Engineer: The target is an HTH hxlR-type domain-containing protein.

Target sequence: MGVGVQAGEPRRDRFHKDCPGWELYRHVANRWGVLILSALDEGPLRFHAVRDQVGGISEKVLSQNLRDLVRDGLLHREVEPSTPPKVTYSLTPLGDQLTARVRVLLEWVGANFDEVLAARRHHDG

Starting nanobody, numbered sequentially along its chain: QLQLVESGGGLVQAGGSMRLSCAASRNILFYAKGWHRQAPGKQRELVAKIEIGMTDYADSVKGRFTISRDNTKNTVYLQMNSLKVEDTAVYYCAASSLFLKREYWGQGTQVTVSS

This is the structural model for those sequences.
């Protein structure tokens, strides 16, 4: 987000806790963001389907996380007219890109967990 | 969207050996992987499971079957030794997400052990 930025205090604002980059980081790199993005990686889901796949998340917390991710342009929220209205969430193209990187992170965890466990045992023991 | 395809089944004499393979359509590193089997008229049962930090086997196959994985090929194997007629079943590969309540199954491969 350097476009249009005045000189004076260059680039350190990008890593300041109040900058938009930090807010985006917080929405993604929290307890639930990774799981919500991953739940949507195979196509659109209704609210309750996301909740069920993520597991252990309250409806209040899920609703807030989904709102934040939609606001960030990572998810699309679609309302289909019906009784009651049907709400579906899906990844945007930007959300797809980010979720692919999240997948790489989770793959790293899977590939290296035995080594991490060995290190933990050494440390603890 | 994740697809699992089993191969390696067929006919084998009792006492023989056979290796089953399960090819995944994409990386399954963060999944618990396993083999289940279903003999005619019986319920599907877990045979072997591999997940981060552990493997587990049904008592009936311990010491005879070994589950393993090749992460570079996205493949899970079941090495079956000292096969018995009782091992005759359709064998299914399964993968369960470690982070989501999401599970995938293959179509199954027939293993028939003749006396």
């Amino acid at each position: 987000m350097g476009v249009g930025v005045q000189a004076g205090e260059p680039r350190r604002d990008r890593f300041h806790k109040d900058c938009p980059g930090w807010e985006l980081y917080r929405h993604v790199a929290n307890r639930w963001g990774v799981l919500i993005l991953s739940a949507l990686d195979e196509g659109p889901l209704r609210f309750h389907a996301v909740r069920d796949q993520v597991g252990g998340i309250s409806e209040k917390v899920l609703s807030q996380n989904l709102r934040d991710l939609v606001r960030d342009g990572l998810l699309h929220r679609e309302v289909e007219p019906s009784t009651p209205p049907k709400v579906t969430y899906s990844l945007t193209p930007l959300g797809d890109q980010l979720t692919a990187r999240v997948r790489v992170l989770l793959e790293w965890v899977g590939a290296n967990f035995d080594e991490v466990l060995a290190a933990r045992r050494h440390h603890d023991g | 969207q994740l697809q699992l395809v089993e191969s390696g089944g067929g006919l084998v004499q009792a006492g023989g050996s056979m290796r089953l393979s399960c090819a995944a359509s994409r990386n399954i590193l963060f999944y618990a992987k396993g083999w289940h089997r279903q003999a005619p008229g019986k319920q599907r049962e877990l045979v072997a499971k591999i997940e981060i930090g552990m493997t587990d086997y049904a008592d009936s196959v311990k010491g005879r079957f070994t589950i393993s994985r090749d992460n570079t090929k996205n493949t899970v194997y079941l090495q079956m030794n000292s096969l018995k007629v009782e091992d005759t079943a359709v064998y299914y590969c399964a993968a369960s997400s470690l982070f989501l309540k999401r599970e995938y199954w293959g179509q199954g491969t027939q293993v028939t052990v003749s006396s």

Analyst: Every structure and every effect on binding here is computed, not measured.

Engineer: What happens with G53S in CDR2 and L100F in CDR3?

Analyst: Computed binding goes down. In the parent sequence, the backbone of Gly53 hydrogen-bonds to the target's Asp114, while Leu100 nestles among target residues Leu35, Ser38, Ala39, Gln53 and Val54. The mutant cannot be placed reliably on the target. Serine may distort the loop, or phenylalanine may crowd the leucine's site, but the two effects cannot be separated.

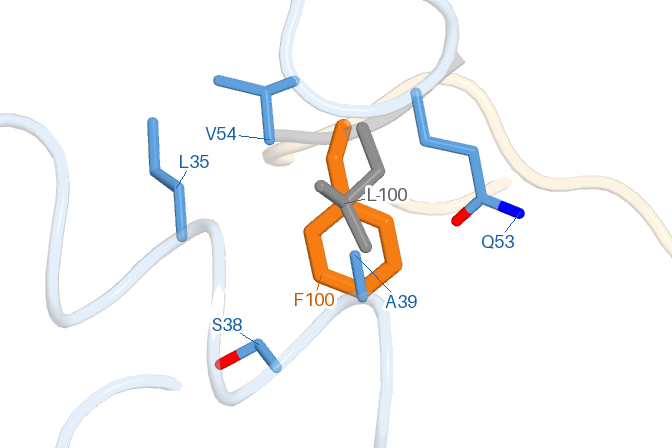
L100F is shown with the old side chain gray, the new one orange, and target residues Leu35, Ser38, Ala39, Gln53 and Val54 blue. Only one of the repeated predictions is pictured each time, with dashes for its possible hydrogen bonds; only those that persist from model to model count as bonds in the text.

Engineer: What about R102Y alone, in CDR3?

Analyst: Predicted binding is weaker. The binder's Arg102 forms salt bridges with the target's Asp41 and Glu42, and hydrogen-bonds to its Gln53 and the backbone of its Ala39. Tyrosine's position is uncertain, but a neutral ring cannot replace those salt bridges, which probably contributes to the loss.

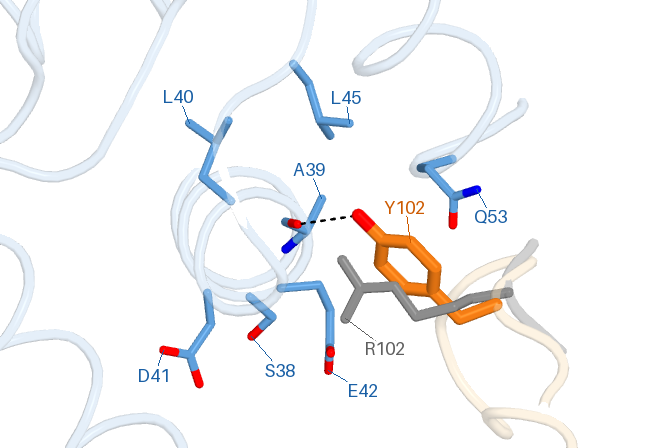
R102Y is shown with target residues including Ala39, Asp41, Glu42 and Gln53.

Engineer: How does I52G in CDR2 fare with K101P in CDR3?

Analyst: This mutant is expected to be a weaker binder. The parent's Ile52 rests against target Gly110 and Phe113, and its Lys101 makes a backbone-to-backbone hydrogen bond with target Gln53. Glycine removes a packing side chain, while proline restricts the backbone and lacks an amide hydrogen. Either could matter, and there is no dependable structure to consult.

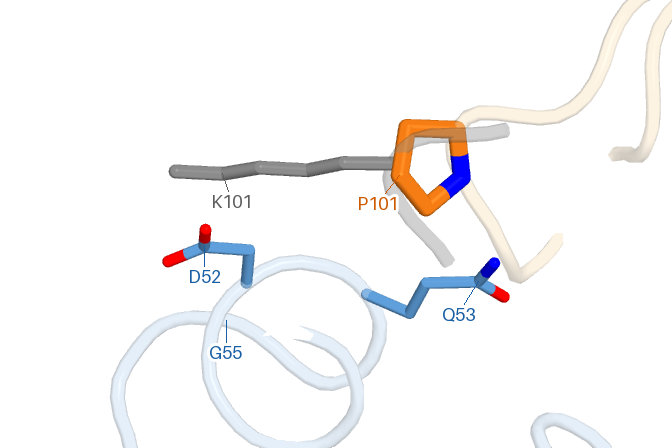
K101P appears beside target Asp52, Gln53 and Gly55.

Engineer: And R26K and L29V in CDR1, with Y104L in CDR3?

Analyst: Computed binding drops. The target's Glu42 has a salt bridge to the parent's Arg26 and a hydrogen bond to its Tyr104, while binder Leu29 lies on target Gly110 and Ala111. Lysine keeps the charge, but leucine lacks tyrosine's hydroxyl, and valine shortens the reach at position 29. The bound arrangement is unclear, so no single substitution can be blamed.

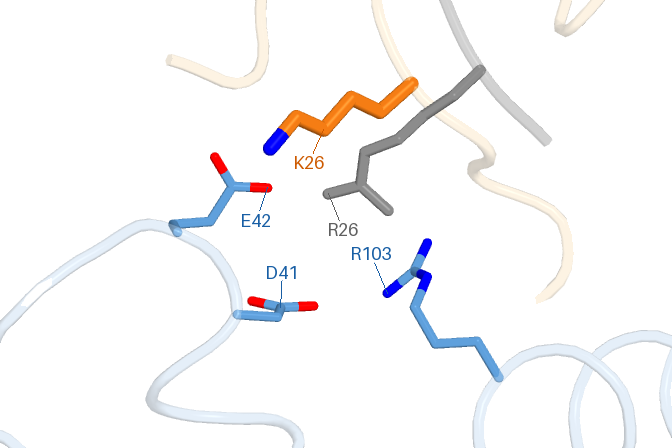
R26K is drawn with target Asp41, Glu42 and Arg103.

Engineer: What do R26L, I52V and L100I do together?

Analyst: They make predicted binding weaker, with no trustworthy model of the complex. Binder position 26 gives up the charge that pairs with target Glu42, though that charge also sits near the similarly positive target Arg103. Valine trims binder residue 52, and isoleucine moves the branch of residue 100 toward the backbone, so packing may suffer too.

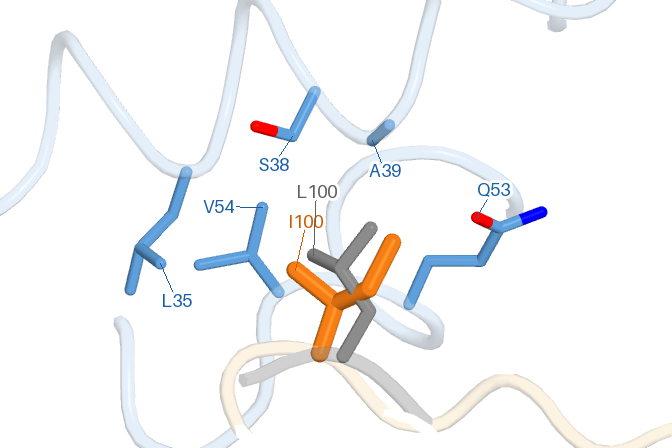
L100I is shown among target Leu35, Ser38, Ala39, Gln53 and Val54.

Engineer: What does L100V do by itself?

Analyst: Computed binding goes down, and the mutant's placement is uncertain. Valine is hydrophobic, but shorter than leucine and differently branched. It probably cannot span the site between the target's Leu35 and Val54 as leucine does.

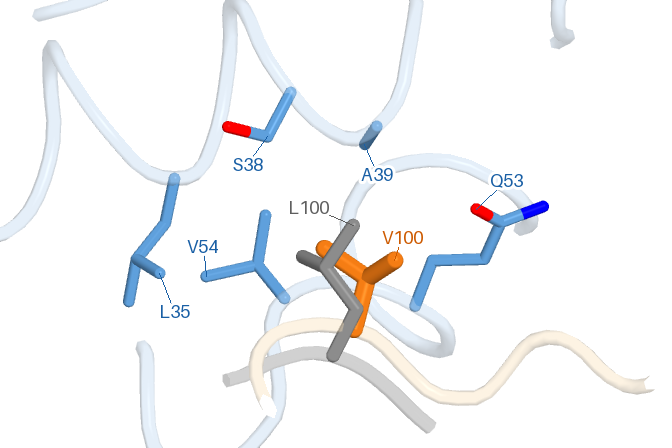
L100V appears with target Leu35, Ser38, Ala39, Gln53 and Val54.

Engineer: And L100A?

Analyst: That is also expected to be a weaker binder, again without a reliable bound structure. Alanine's methyl group would leave most of the leucine's space empty. Together with valine, it suggests that this site needs leucine's reach. The starting design remains the parent sequence.

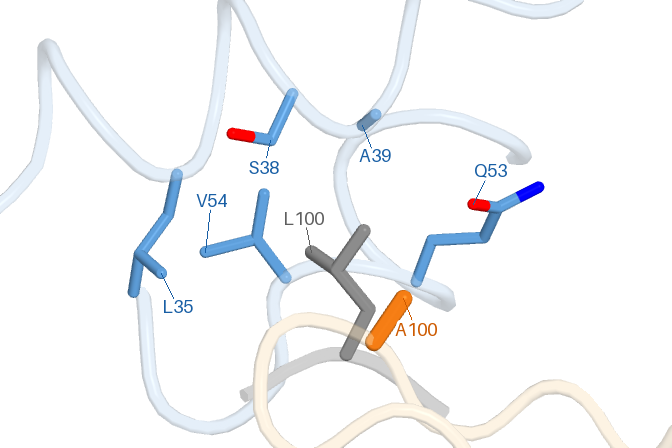
L100A is laid onto the parent's pose, beside target Leu35, Ser38, Ala39, Gln53 and Val54.

Engineer: What about E51V in CDR2?

Analyst: Computed binding goes up, and this mutant becomes the parent sequence. Neither glutamate nor valine makes a consistent target contact here, so contacts do not explain the gain. Valine might settle the loop, or removing a negative charge might help CDR2 approach the target's Asp114.

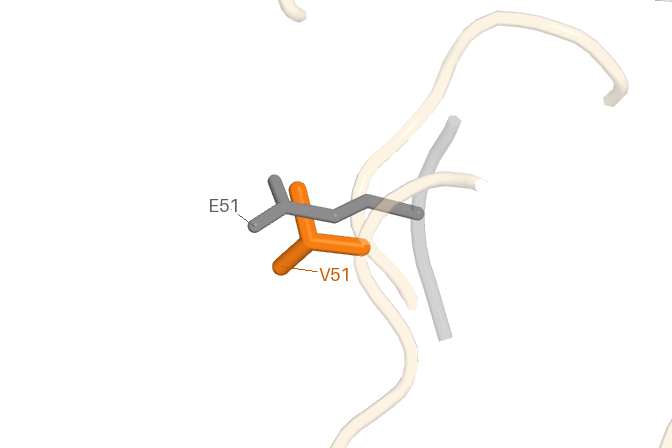
E51V is shown with no target residue close enough to be drawn.

Engineer: On that background, how do F30T in CDR1 and I52M in CDR2 fare?

Analyst: Predicted binding is stronger, and both are carried forward. In this parent, Phe30 lies against target Val109 and Gly110, whereas Thr30 meets target Leu106 and Glu107. The binder's Met52 keeps isoleucine's contact with target Phe113, and its Met54 gains packing on target Phe113 and Leu117.

Some contacts go: binder Asn27 and Tyr104 stop packing against target Glu107 and Glu42, respectively, and binder Arg102 loses a hydrogen bond to the backbone of target Ser38. The loops may sit better along the target helix overall, but neither substitution can be credited alone.

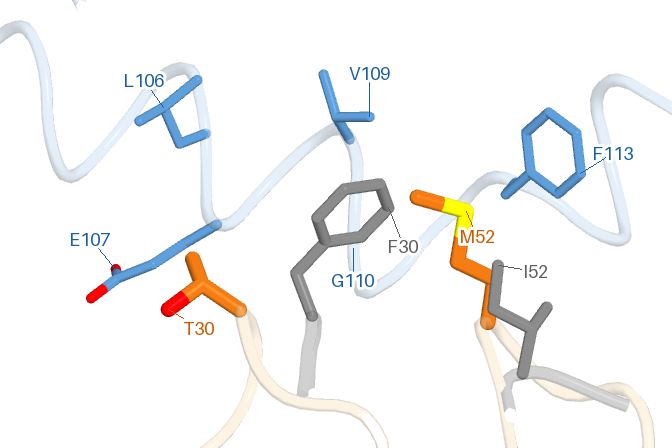
F30T and I52M are shown with target Leu106, Glu107, Val109, Gly110 and Phe113.

Engineer: What if that threonine becomes tyrosine, T30Y?

Analyst: Computed binding falls. Tyrosine touches the same target residues, Leu106 and Glu107, and binder Asn27 and Leu29 even gain packing on target Glu107 and Ala111. The contacts do not account for the decline, though the position may simply suit a smaller side chain.

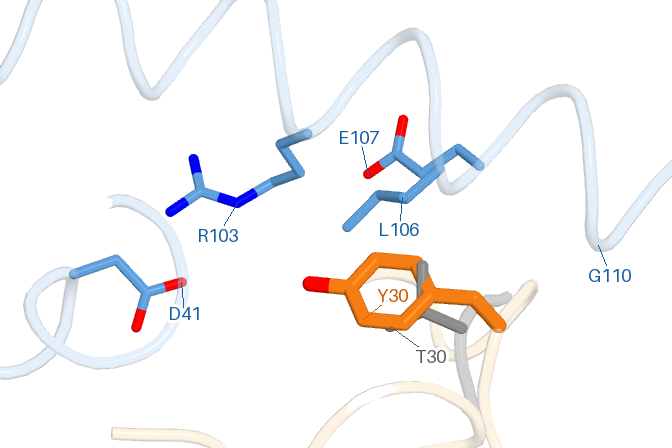
T30Y appears with target residues including Arg103, Leu106 and Glu107.

Engineer: How does F99M in CDR3 do?

Analyst: It is expected to be a weaker binder. The parent's Phe99 covers target Leu106 and Val109, while methionine touches Leu106 and Leu35 instead. Binder Asn27 and Leu29 gain packing, but binder Met54 loses its contacts with target Phe113 and Leu117. A rigid ring may seat the nanobody on this hydrophobic patch better than a flexible chain.

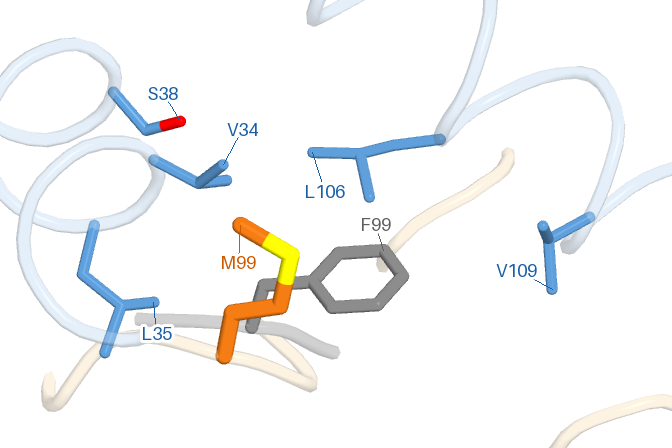
F99M is drawn with target residues including Leu35, Leu106 and Val109.

Engineer: What about N27R in CDR1 with R102N?

Analyst: Predicted binding is weaker. Binder Arg27 turns a hydrogen bond with target Glu107 into a salt bridge, and binder Arg26 and Tyr31 gain contacts with target Glu42. But binder Asn102 merely rests against target Gln53, giving up arginine's hydrogen bonds and its salt bridges to target Asp41 and Glu42. That loss probably outweighs the gains, in line with R102Y.

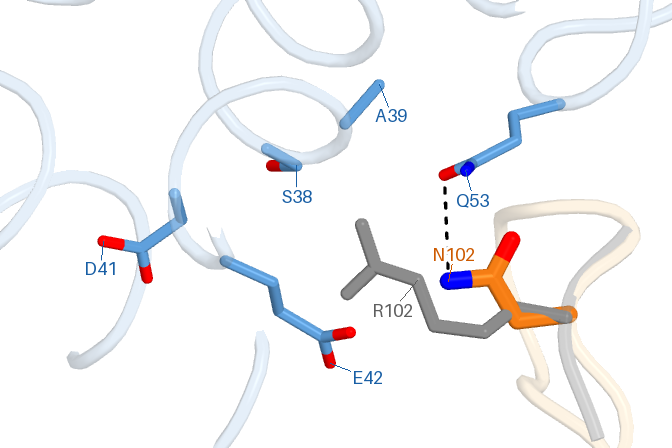
R102N is shown with target Ser38, Ala39, Asp41, Glu42 and Gln53.

Engineer: What comes of M52G and M54E in CDR2, plus K101R?

Analyst: Computed binding rises, and all three join the parent sequence. Binder Gly52 only grazes target Phe113 and Asp114, and binder Glu54 gives up methionine's packing, but the backbone of binder Gly53 gains a hydrogen bond to Asp114. Binder Arg101 keeps the backbone bond to target Gln53 and the packing on Gln53 and Gly55, and also reaches target Asp52.

A more flexible CDR2 or arginine's broader contact could be responsible. Since glycine is tolerated at position 52 here, proline becomes the likelier problem in the earlier I52G and K101P mutant, although the backgrounds differ.

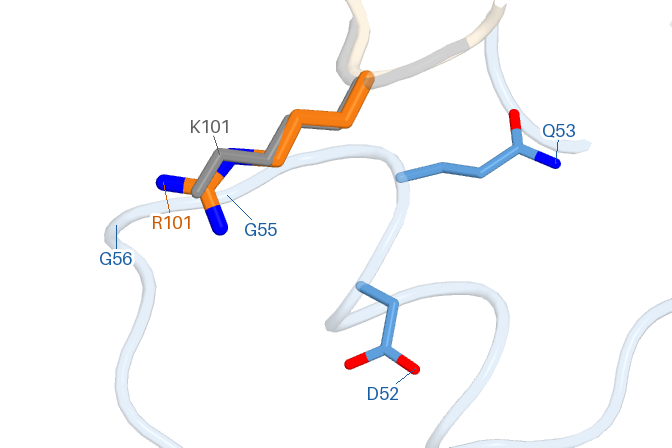
K101R appears beside target Asp52, Gln53, Gly55 and Gly56.

Engineer: And G52R together with F99L?

Analyst: Predicted binding is much weaker, and no convincing complex emerges. Arginine adds bulk and charge where the parent's Gly52 just brushes the target, and leucine removes the ring that covers target Leu106 and Val109. Losing that ring would fit the F99M result, but crowding in CDR2 is also plausible.

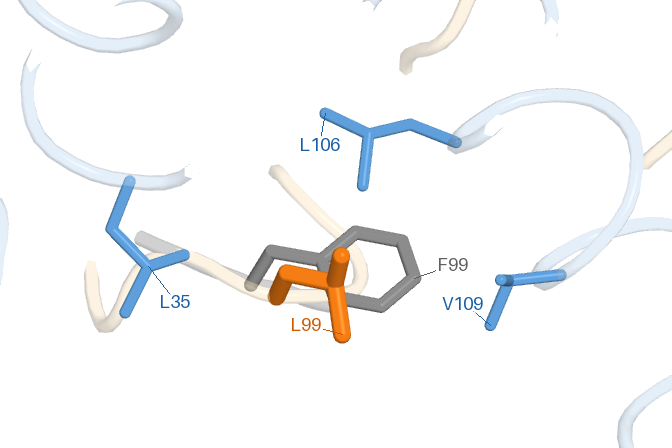
F99L is shown with target Leu35, Leu106 and Val109.

Engineer: What does Y104K do?

Analyst: This mutant is expected to be a stronger binder, and it becomes the parent sequence. Tyrosine's hydrogen bond to target Glu42 gives way to a salt bridge from lysine. With no other substitution involved, better charge pairing at this acidic spot is the likely reason.

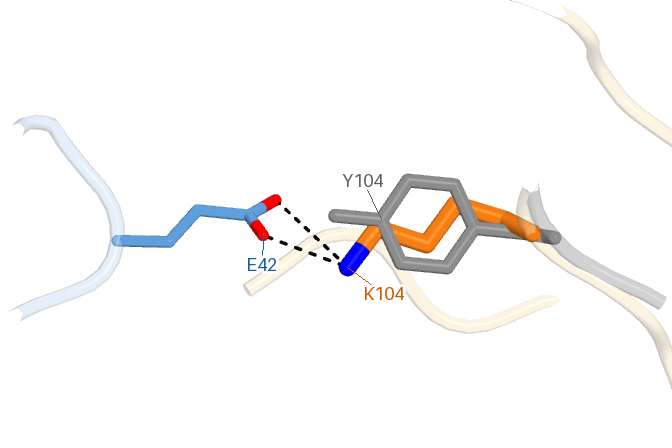
Y104K is drawn with target Glu42.

Engineer: How about G53R in CDR2, with L98F and R101P in CDR3?

Analyst: Computed binding goes down sharply, leaving the bound arrangement unresolved. In the parent, Gly53 and Arg101 use their backbones to bond with target Asp114 and Gln53, respectively, while Leu98 skims target Gly110 and Phe113. Replacing glycine and introducing proline could disturb both bonds, and phenylalanine adds bulk. Their separate effects are unknown.

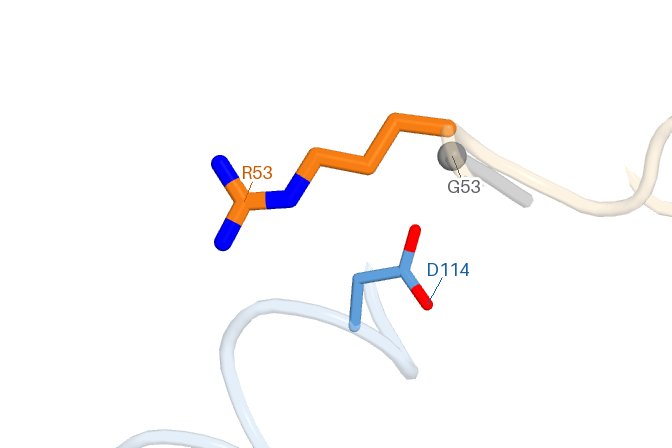
G53R is laid onto the parent's pose, beside target Asp114.

Engineer: What happens with T30R?

Analyst: Predicted binding is far weaker. Arginine keeps the packing on target Leu106 and Glu107 and adds a salt bridge to target Asp41, but it comes close to the target's positive Arg103. Hydrogen bonds also vanish from binder Asn27, Gly53 and Arg102 to target Glu107, Asp114 and Ser38, respectively. Repulsion and bulk probably unsettle the wider interface, costing more than the salt bridge returns.

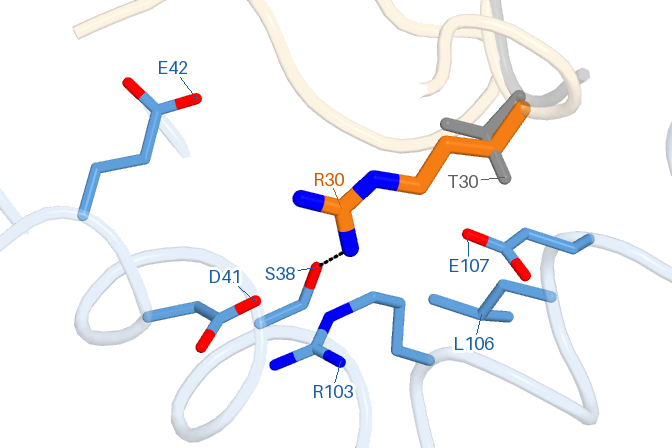
T30R appears with target residues including Asp41, Arg103, Leu106 and Glu107.

Engineer: Which design ranks best overall?

Analyst: The one carrying F30T, E51V, I52G, M54E, K101R and Y104K relative to the start. Its predicted binding is far stronger, and its interface is modelled with confidence.

Final sequence: QLQLVESGGGLVQAGGSMRLSCAASRNILTYAKGWHRQAPGKQRELVAKIVGGETDYADSVKGRFTISRDNTKNTVYLQMNSLKVEDTAVYYCAASSLFLRREKWGQGTQVTVSS

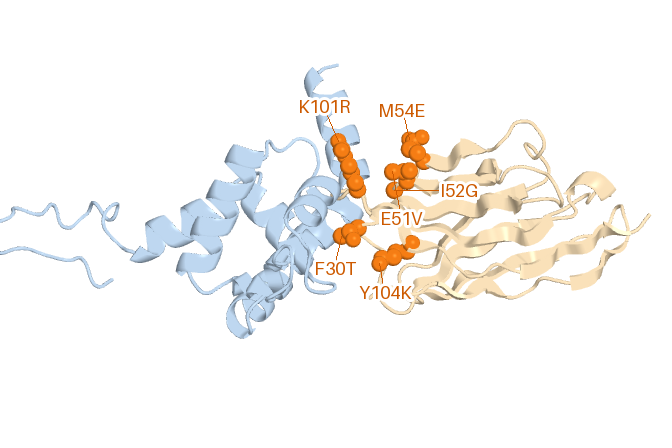
The whole final complex is shown with the target pale blue, the binder pale orange, and side chains that differ from the start as orange spheres.

Engineer: So what does this target want from a binder?

Analyst: The predictions favor a CDR3 that combines hydrophobic fit with positive charge. The binder's aromatic Phe99 covers target Leu106 and Val109, and its Leu100 fits among target Leu35, Ser38, Ala39 and Gln53. Its Arg102 pairs with target Asp41 and Glu42, and its Lys104 adds a salt bridge to Glu42.

They also favor a compact threonine at binder position 30 and valine over glutamate at 51, which touches target Phe113 in the final model. Binder Gly53 and Arg101 supply backbone hydrogen bonds to target Asp114 and Gln53, though the evidence for both comes from combined substitutions.

The predictions argue against shortening binder Leu100, removing the ring at 99, neutralizing 102, or putting a bulky, especially positive, side chain at 30. Less certainly, they disfavor proline at 101 and replacing the glycine at 53.